# Side-chain swaps in a helical minibinder against UPF0250 protein FLL45_14045

The binding site on FLL45_14045, a UPF0250 protein from Gammaproteobacteria, posed a mixed chemical problem. Methionines and aromatic rings lay among charged and hydroxyl-bearing side chains, so a binder had to cover nonpolar surface without stranding polar groups. All structures and binding effects described here came from calculation rather than experiment.

Target sequence: MTDEKNITDEQSAEESLWEFPCDFMFKAMAHAVEGVEDEIVAAIQQHVPGDYTPSLNPSRTGKYVSVTVNFTATSKQQLDEIYVSVNAIENVKFCL

Starting binder sequence: SPIEEAIEEVEEMEEQLQEIKREQAESARKKGKEGILKNVQKQYKKIKKKLRKEKEELKELLDD

Predicted complex (target, then binder):
Amino acid sequence: MTDEKNITDEQSAEESLWEFPCDFMFKAMAHAVEGVEDEIVAAIQQHVPGDYTPSLNPSRTGKYVSVTVNFTATSKQQLDEIYVSVNAIENVKFCL
Amino acid sequence: SPIEEAIEEVEEMEEQLQEIKREQAESARKKGKEGILKNVQKQYKKIKKKLRKEKEELKELLDD
């Protein structure tokens, strides 16, 4: 054994909260404009290649839409990058 | 009025935030994903605070 553990106790505690690979149900709320779900899928595809079929749930008045995309994340960093990319879309209001 | 319409839009966003939070928390709970659940709660608090502040600022524009 030539290497010691590279992970501090703090990093180990954070990793115990997350298990990767992780099936993630990603949700974004956006303006209900044509093609917004395609923009969201494209942003996710930059980080997680694959074919995605988003689910759309319009808001009460129809001005907004909740877009759900399920994907498998491989790290916390990958998830954070996806959040950044989707939040950068003009029509996207927020993501959870 | 345009300001009243903006307030209604923020309130609708608050409704969607609650629903999205509920759906994601339920999914994370069913899968036993504590990291996701904690993240959902953290993001919810941030977004809720932002929307509440936006609504308060809009209401001040209606009051003299």

The 64-residue binder had two helices. The first ran along the target's strands and its Ser59–Lys63 loop, while the second reached target Trp18 and the target's C-terminus. Each design was made from, and compared with, the best one so far, called the incumbent.

## Glu12Asp and Gly35Ala

Swapping in Glu12Asp on the first helix and Gly35Ala on the second made predicted binding stronger. Asp12 kept the glutamate's hydrogen bonds to target Ser59, Thr61 and the loop backbone, but lay against Arg60 instead of Tyr64. Ala35 traded a backbone hydrogen bond with target Leu17 for packing against Leu17 and Trp18. Alanine also suits a helix better than glycine, although neither swap was tested alone. Both were carried forward.

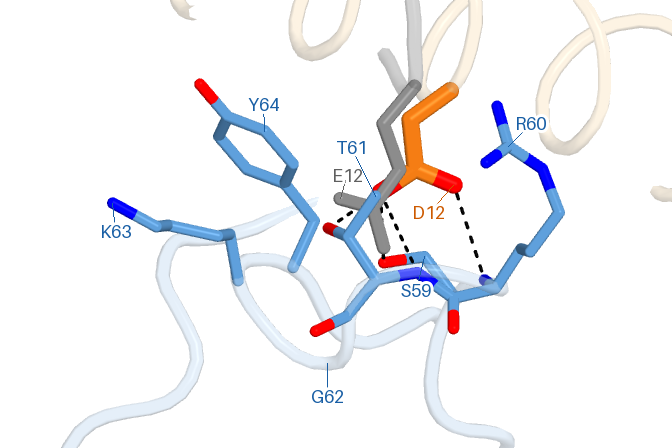
Glu12Asp beside target Ser59, Arg60 and Thr61, with the old side chain gray, the new one orange and target residues blue. Only one of the repeated predictions is pictured each time, with dashes for its possible hydrogen bonds; the text goes by what most predictions agree on, which may be fewer bonds.

## Met13Arg

Met13Arg, in the first helix, left predicted binding about the same. Arginine preserved the contacts with target Met29, Tyr64 and Lys93 and hydrogen-bonded to Tyr64, while binder Glu9 lost its hold on that tyrosine. This exchange, and the nearby positive charge of Lys93, may have cancelled any benefit. Met13 stayed.

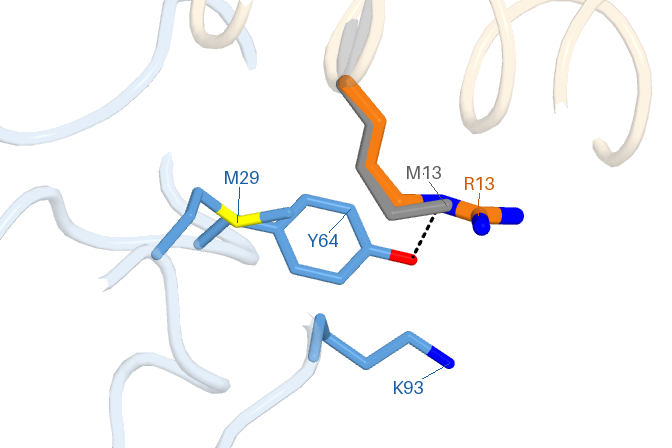
Met13Arg among target Met29, Tyr64 and Lys93.

## Ala35Pro

Predicted binding was essentially unchanged by Ala35Pro. Proline rested against target Leu17 and Trp18 as alanine had, suggesting that its ring added little to what a methyl group supplied. The incumbent kept alanine.

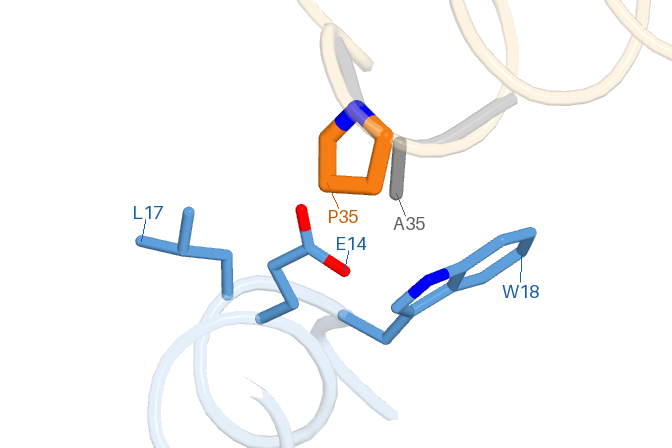
Ala35Pro near target Glu14, Leu17 and Trp18.

## Ile20Met

Ile20Met, midway along the first helix, gave stronger predicted binding. Isoleucine had touched target Lys27, Ser66 and Leu96. Methionine kept Lys27 and Ser66, left Leu96, and reached Ala28, Met29 and Phe94. Its longer, unbranched chain probably fitted the strand surface better, outweighing losses elsewhere, including the salt bridge from binder Glu5 to target Lys63. This design became the incumbent.

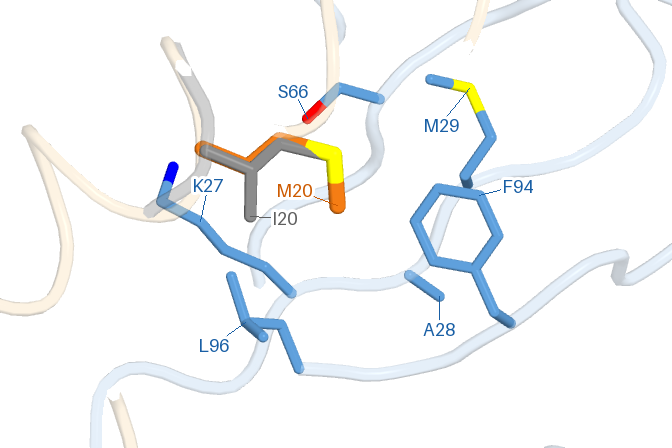
Ile20Met with target Lys27, Ala28, Met29, Ser66, Phe94 and Leu96.

## Gln24Trp and Asn39Ile

With Gln24Trp in the first helix and Asn39Ile in the second, predicted binding was weaker. Gln24 had hydrogen-bonded to the backbones of target Met25 and Leu96; tryptophan kept the Met25 bond but lost Leu96 altogether. Ile39 only grazed target Glu14 and Trp18, whereas asparagine had nestled against Trp18. Either loss could have been responsible, and both swaps were dropped.

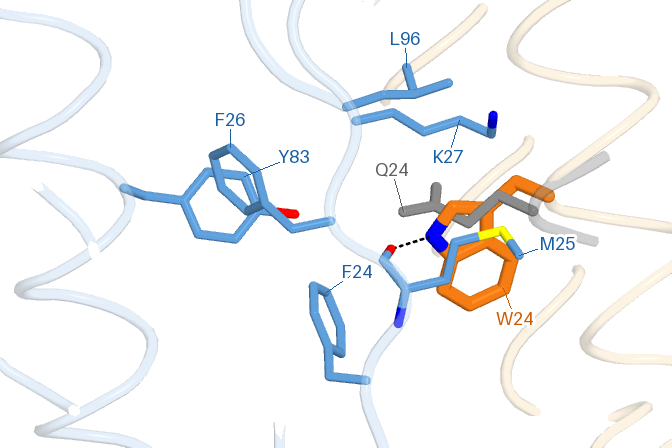
Gln24Trp beside target Met25, Lys27 and Leu96.

## Asp12Tyr and Ser27Met

The first-helix pair Asp12Tyr and Ser27Met made predicted binding far weaker. Tyr12 gave up the hydrogen bonds to target Ser59, Arg60 and Thr61, lying instead against Met29, Tyr64 and their neighbours and bonding to the Asn57 and Ser66 backbones. Met27 lost serine's contact with target Met25, and the binder shifted on the target. Extra bulk at either position may have displaced it. The incumbent stood.

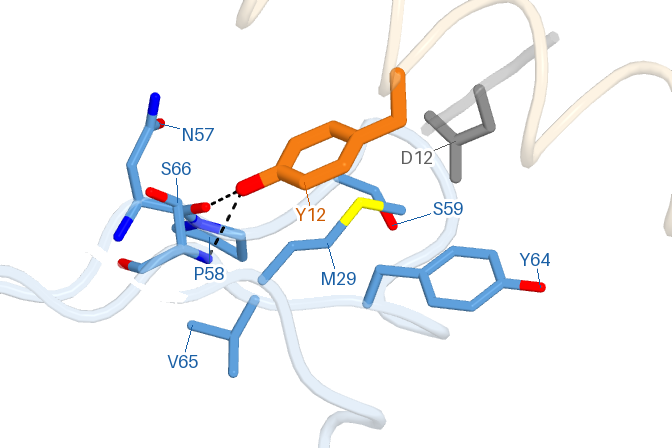
Asp12Tyr with target Met29, Asn57 to Ser59, and Tyr64 to Ser66.

## Lys21Tyr

Lys21Tyr made no appreciable difference to predicted binding and was not kept. Both side chains merely brushed target Leu96, so this first-helix position appeared peripheral to the interface.

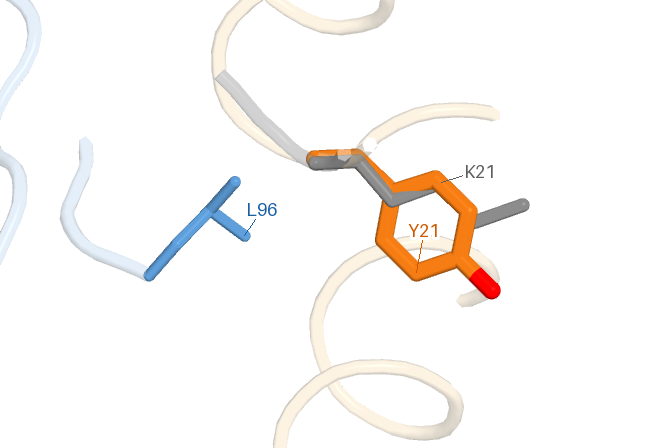
Lys21Tyr near target Leu96.

## Glu15Asp

Predicted binding held steady after Glu15Asp in the first helix. The shorter acid still formed a salt bridge with target Arg60, whose flexible side chain could presumably accommodate either length. Glu15 remained.

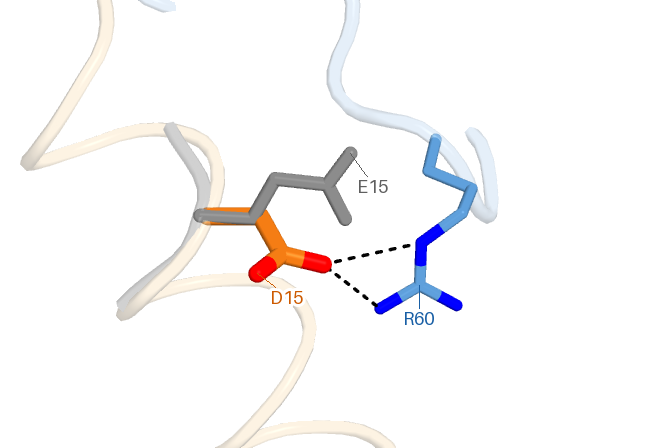
Glu15Asp beside target Arg60.

## Lys31Arg and Ala35Glu

The design carrying Lys31Arg and Ala35Glu roughly matched the incumbent in predicted binding. At the end of the first helix, Arg31 hydrogen-bonded to the backbone of target Asp23, a residue that lysine had scarcely reached. Glu35 still lay against target Leu17 and Trp18, while binder Ile36 lost contact with target Cys22. Neither swap was adopted.

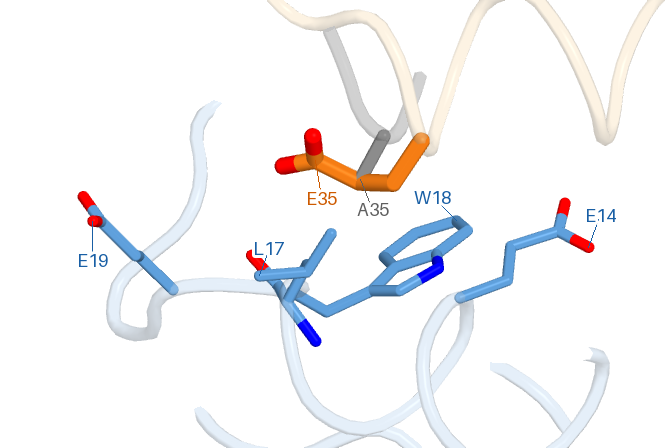
Ala35Glu among target Glu14, Leu17, Trp18 and Glu19.

## Glu23Asp

Glu23Asp, in the first helix, was neutral for predicted binding. Aspartate maintained the salt bridge and packing with target Lys27 and also touched Met25, which suggested that the length of the acid mattered little. The incumbent retained Glu23.

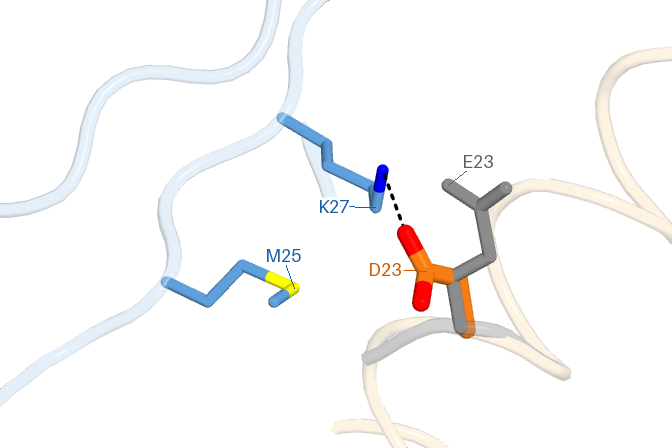
Glu23Asp next to target Met25 and Lys27.

## Gln16Leu and Asn39His

Predicted binding became stronger with Gln16Leu and Asn39His. In the first helix, Leu16 gave up a hydrogen bond to the target Asn57 backbone but added Tyr64 and Val65 to its contacts with Met29, Ser59 and Ser66. Where Asn39 had touched only target Trp18, His39 also met Phe24 and Tyr83 and hydrogen-bonded to Tyr83 and the Leu96 backbone. A polar ring plausibly suited this mix of aromatic and hydrogen-bonding partners. Binder Gln43 and Leu51 also gained contacts with target Cys95 and Phe94, respectively, although binder Met20 left Phe94. Both swaps entered the incumbent.

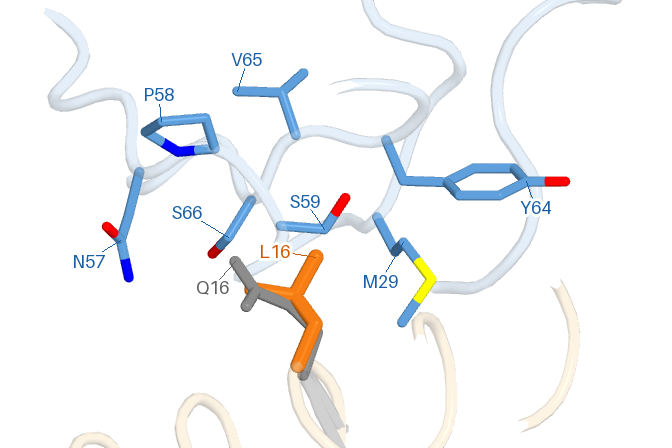
Gln16Leu among target Met29, Asn57, Ser59, Tyr64, Val65 and Ser66.

## Leu16Ala

Leu16Ala left predicted binding much as it was. Alanine shed leucine's packing and only skimmed target Met29, while binder Met13 and Met20 regained contact with target Lys93 and Phe94, respectively. Leucine's bulk therefore seemed dispensable. This pointed toward His39 as the source of the preceding gain, though removing Gln16 could also have helped. Leu16 was retained.

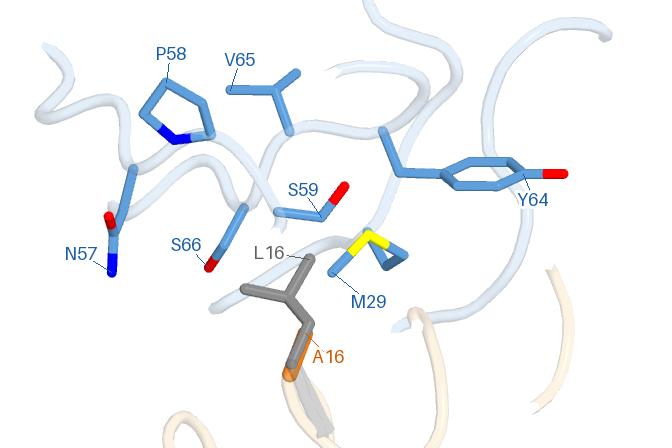
Leu16Ala with target Met29, Ser59, Tyr64 and Ser66.

## Ser27Leu and Lys33Arg

Combining Ser27Leu with Lys33Arg, in the loop between the helices, produced much weaker predicted binding. Leu27 lost serine's contact with target Met25 and found no lasting replacement. Arg33 bonded to the target Asp23 backbone, where lysine had had no regular partner, but farther away binder Glu8 and Asp12 lost their bonds to target Arg60. Together with the Ser27Met design, this suggested that position 27 tolerated bulk poorly, although neither design isolated it. The pair was discarded.

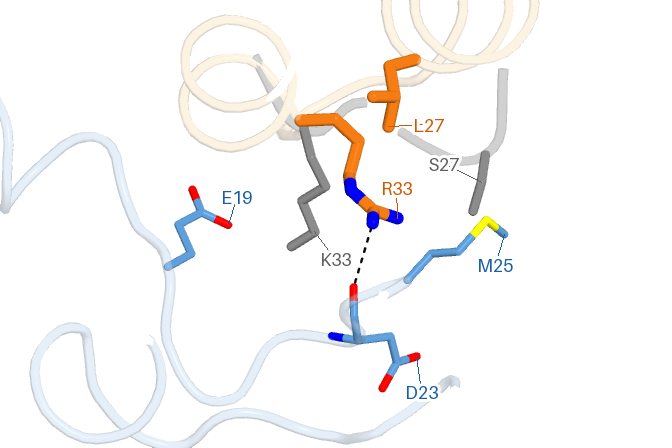
Lys33Arg and Ser27Leu near target Glu19, Asp23 and Met25.

## Asp12Glu and Ile36Gln

No clear change in predicted binding followed Asp12Glu and Ile36Gln. Glu12 kept the hydrogen bonds to target Ser59 and Thr61, though not the one to the Arg60 backbone. In the second helix, Gln36 stayed against target Trp18 and Phe24 and exchanged contact with Cys22 for a hydrogen bond to the Asp23 backbone, possibly an even trade. Neither swap was kept.

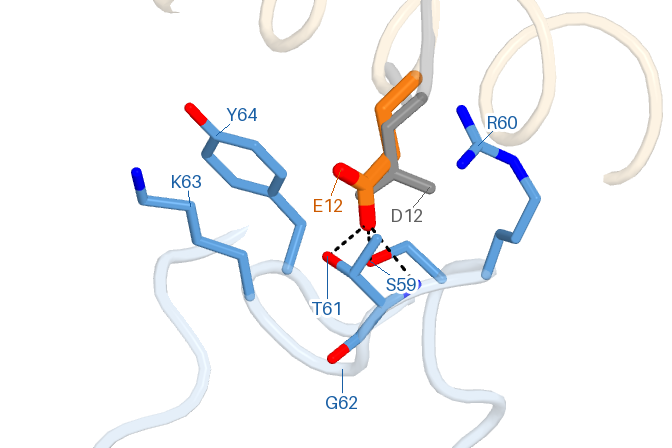
Asp12Glu along the target segment from Ser59 to Tyr64.

## Asp12Glu and Glu23Asp

Asp12Glu paired with Glu23Asp gave predicted binding comparable to the incumbent's. Glu12 preserved the hydrogen bonds to the target loop, and binder Asp23 preserved the salt bridge to target Lys27, although binder Glu8 lost its bridge to target Arg60. Either acid apparently served at position 12, hinting that the first design's gain owed more to Gly35Ala. The incumbent was unchanged.

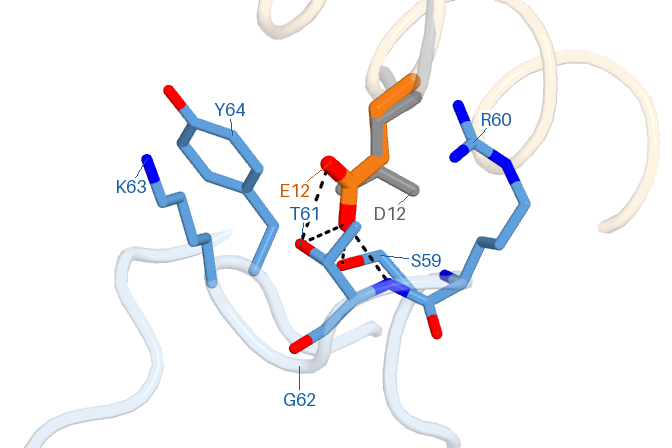
Asp12Glu beside target Ser59, Arg60 and Thr61.

## Glu23Leu and Ala35Thr

Predicted binding was far weaker with Glu23Leu and Ala35Thr, and both were rejected. The binder could not be placed reliably on the target, so no new contacts were available to explain the result. Leucine could not have maintained the salt bridge to target Lys27, and branched threonine might have fitted poorly against target Leu17 and Trp18. The earlier tolerance of proline and glutamate at position 35 made the lost charge the likelier, but unproven, cause.

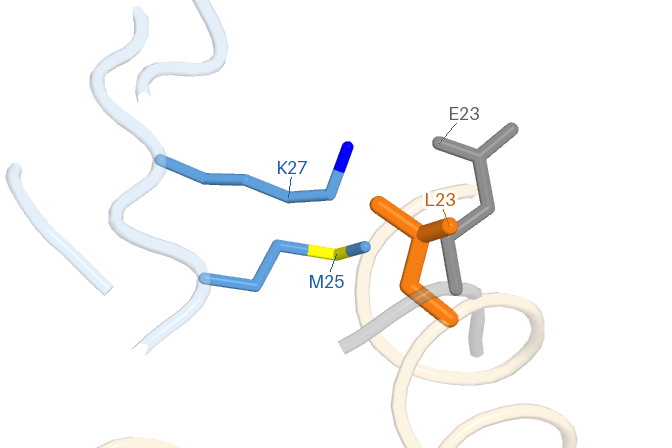
Glu23Leu laid onto the incumbent's pose, with target Met25 and Lys27.

## Glu19Gln

Glu19Gln, in the first helix, had little effect on predicted binding and was not adopted. The amide hydrogen-bonded to target Asn57 as the acid had, implying that this contact did not require a charge.

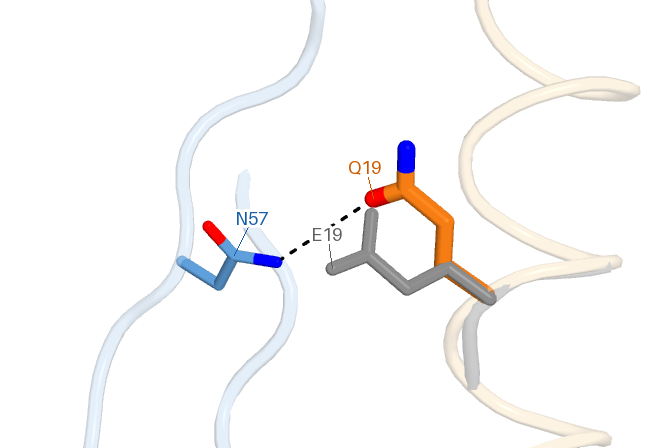
Glu19Gln next to target Asn57.

## The final design and what the target favored

The best design carried Glu12Asp, Gln16Leu, Ile20Met, Gly35Ala and Asn39His. Its predicted binding was far stronger than the starting binder's, and its interface was modelled with confidence.

Final binder sequence: SPIEEAIEEVEDMEELLQEMKREQAESARKKGKEAILKHVQKQYKKIKKKLRKEKEELKELLDD

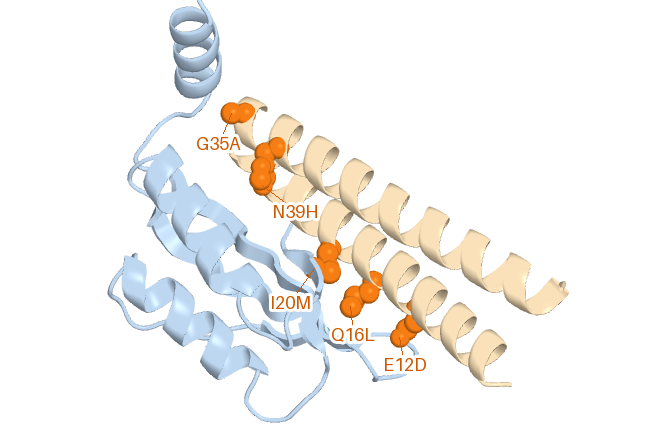
The final complex, with the target pale blue, the binder pale orange and side chains that differ from the start as orange spheres.

Along the binder's first helix, the predictions favored a nonpolar centre flanked by polar contacts. Flexible methionine at position 20, lying across target Lys27 to Met29, was the only swap to help on its own. Either acid served at position 12 for hydrogen bonding to target Ser59 and Thr61, at 15 for pairing with Arg60, and at 23 for pairing with Lys27. Binder Gln24 linked the backbones of target Met25 and Leu96, while positions 13, 16, 19 and 21 accepted alternatives.

On the second helix, the predictions favored covering the patch around target Trp18. Alanine sufficed at position 35, isoleucine or glutamine served at 36, and histidine at 39 combined aromatic packing with hydrogen bonds. Binder Ile47 and Leu51 supplied nonpolar contact with target Phe94.

The predictions disfavored designs with a bulky aromatic at position 12, a large side chain at 27, a nonpolar replacement for the acid at 23, or Trp24 together with Ile39. Each of these cautions came from paired swaps, so blame for any single position remained an inference.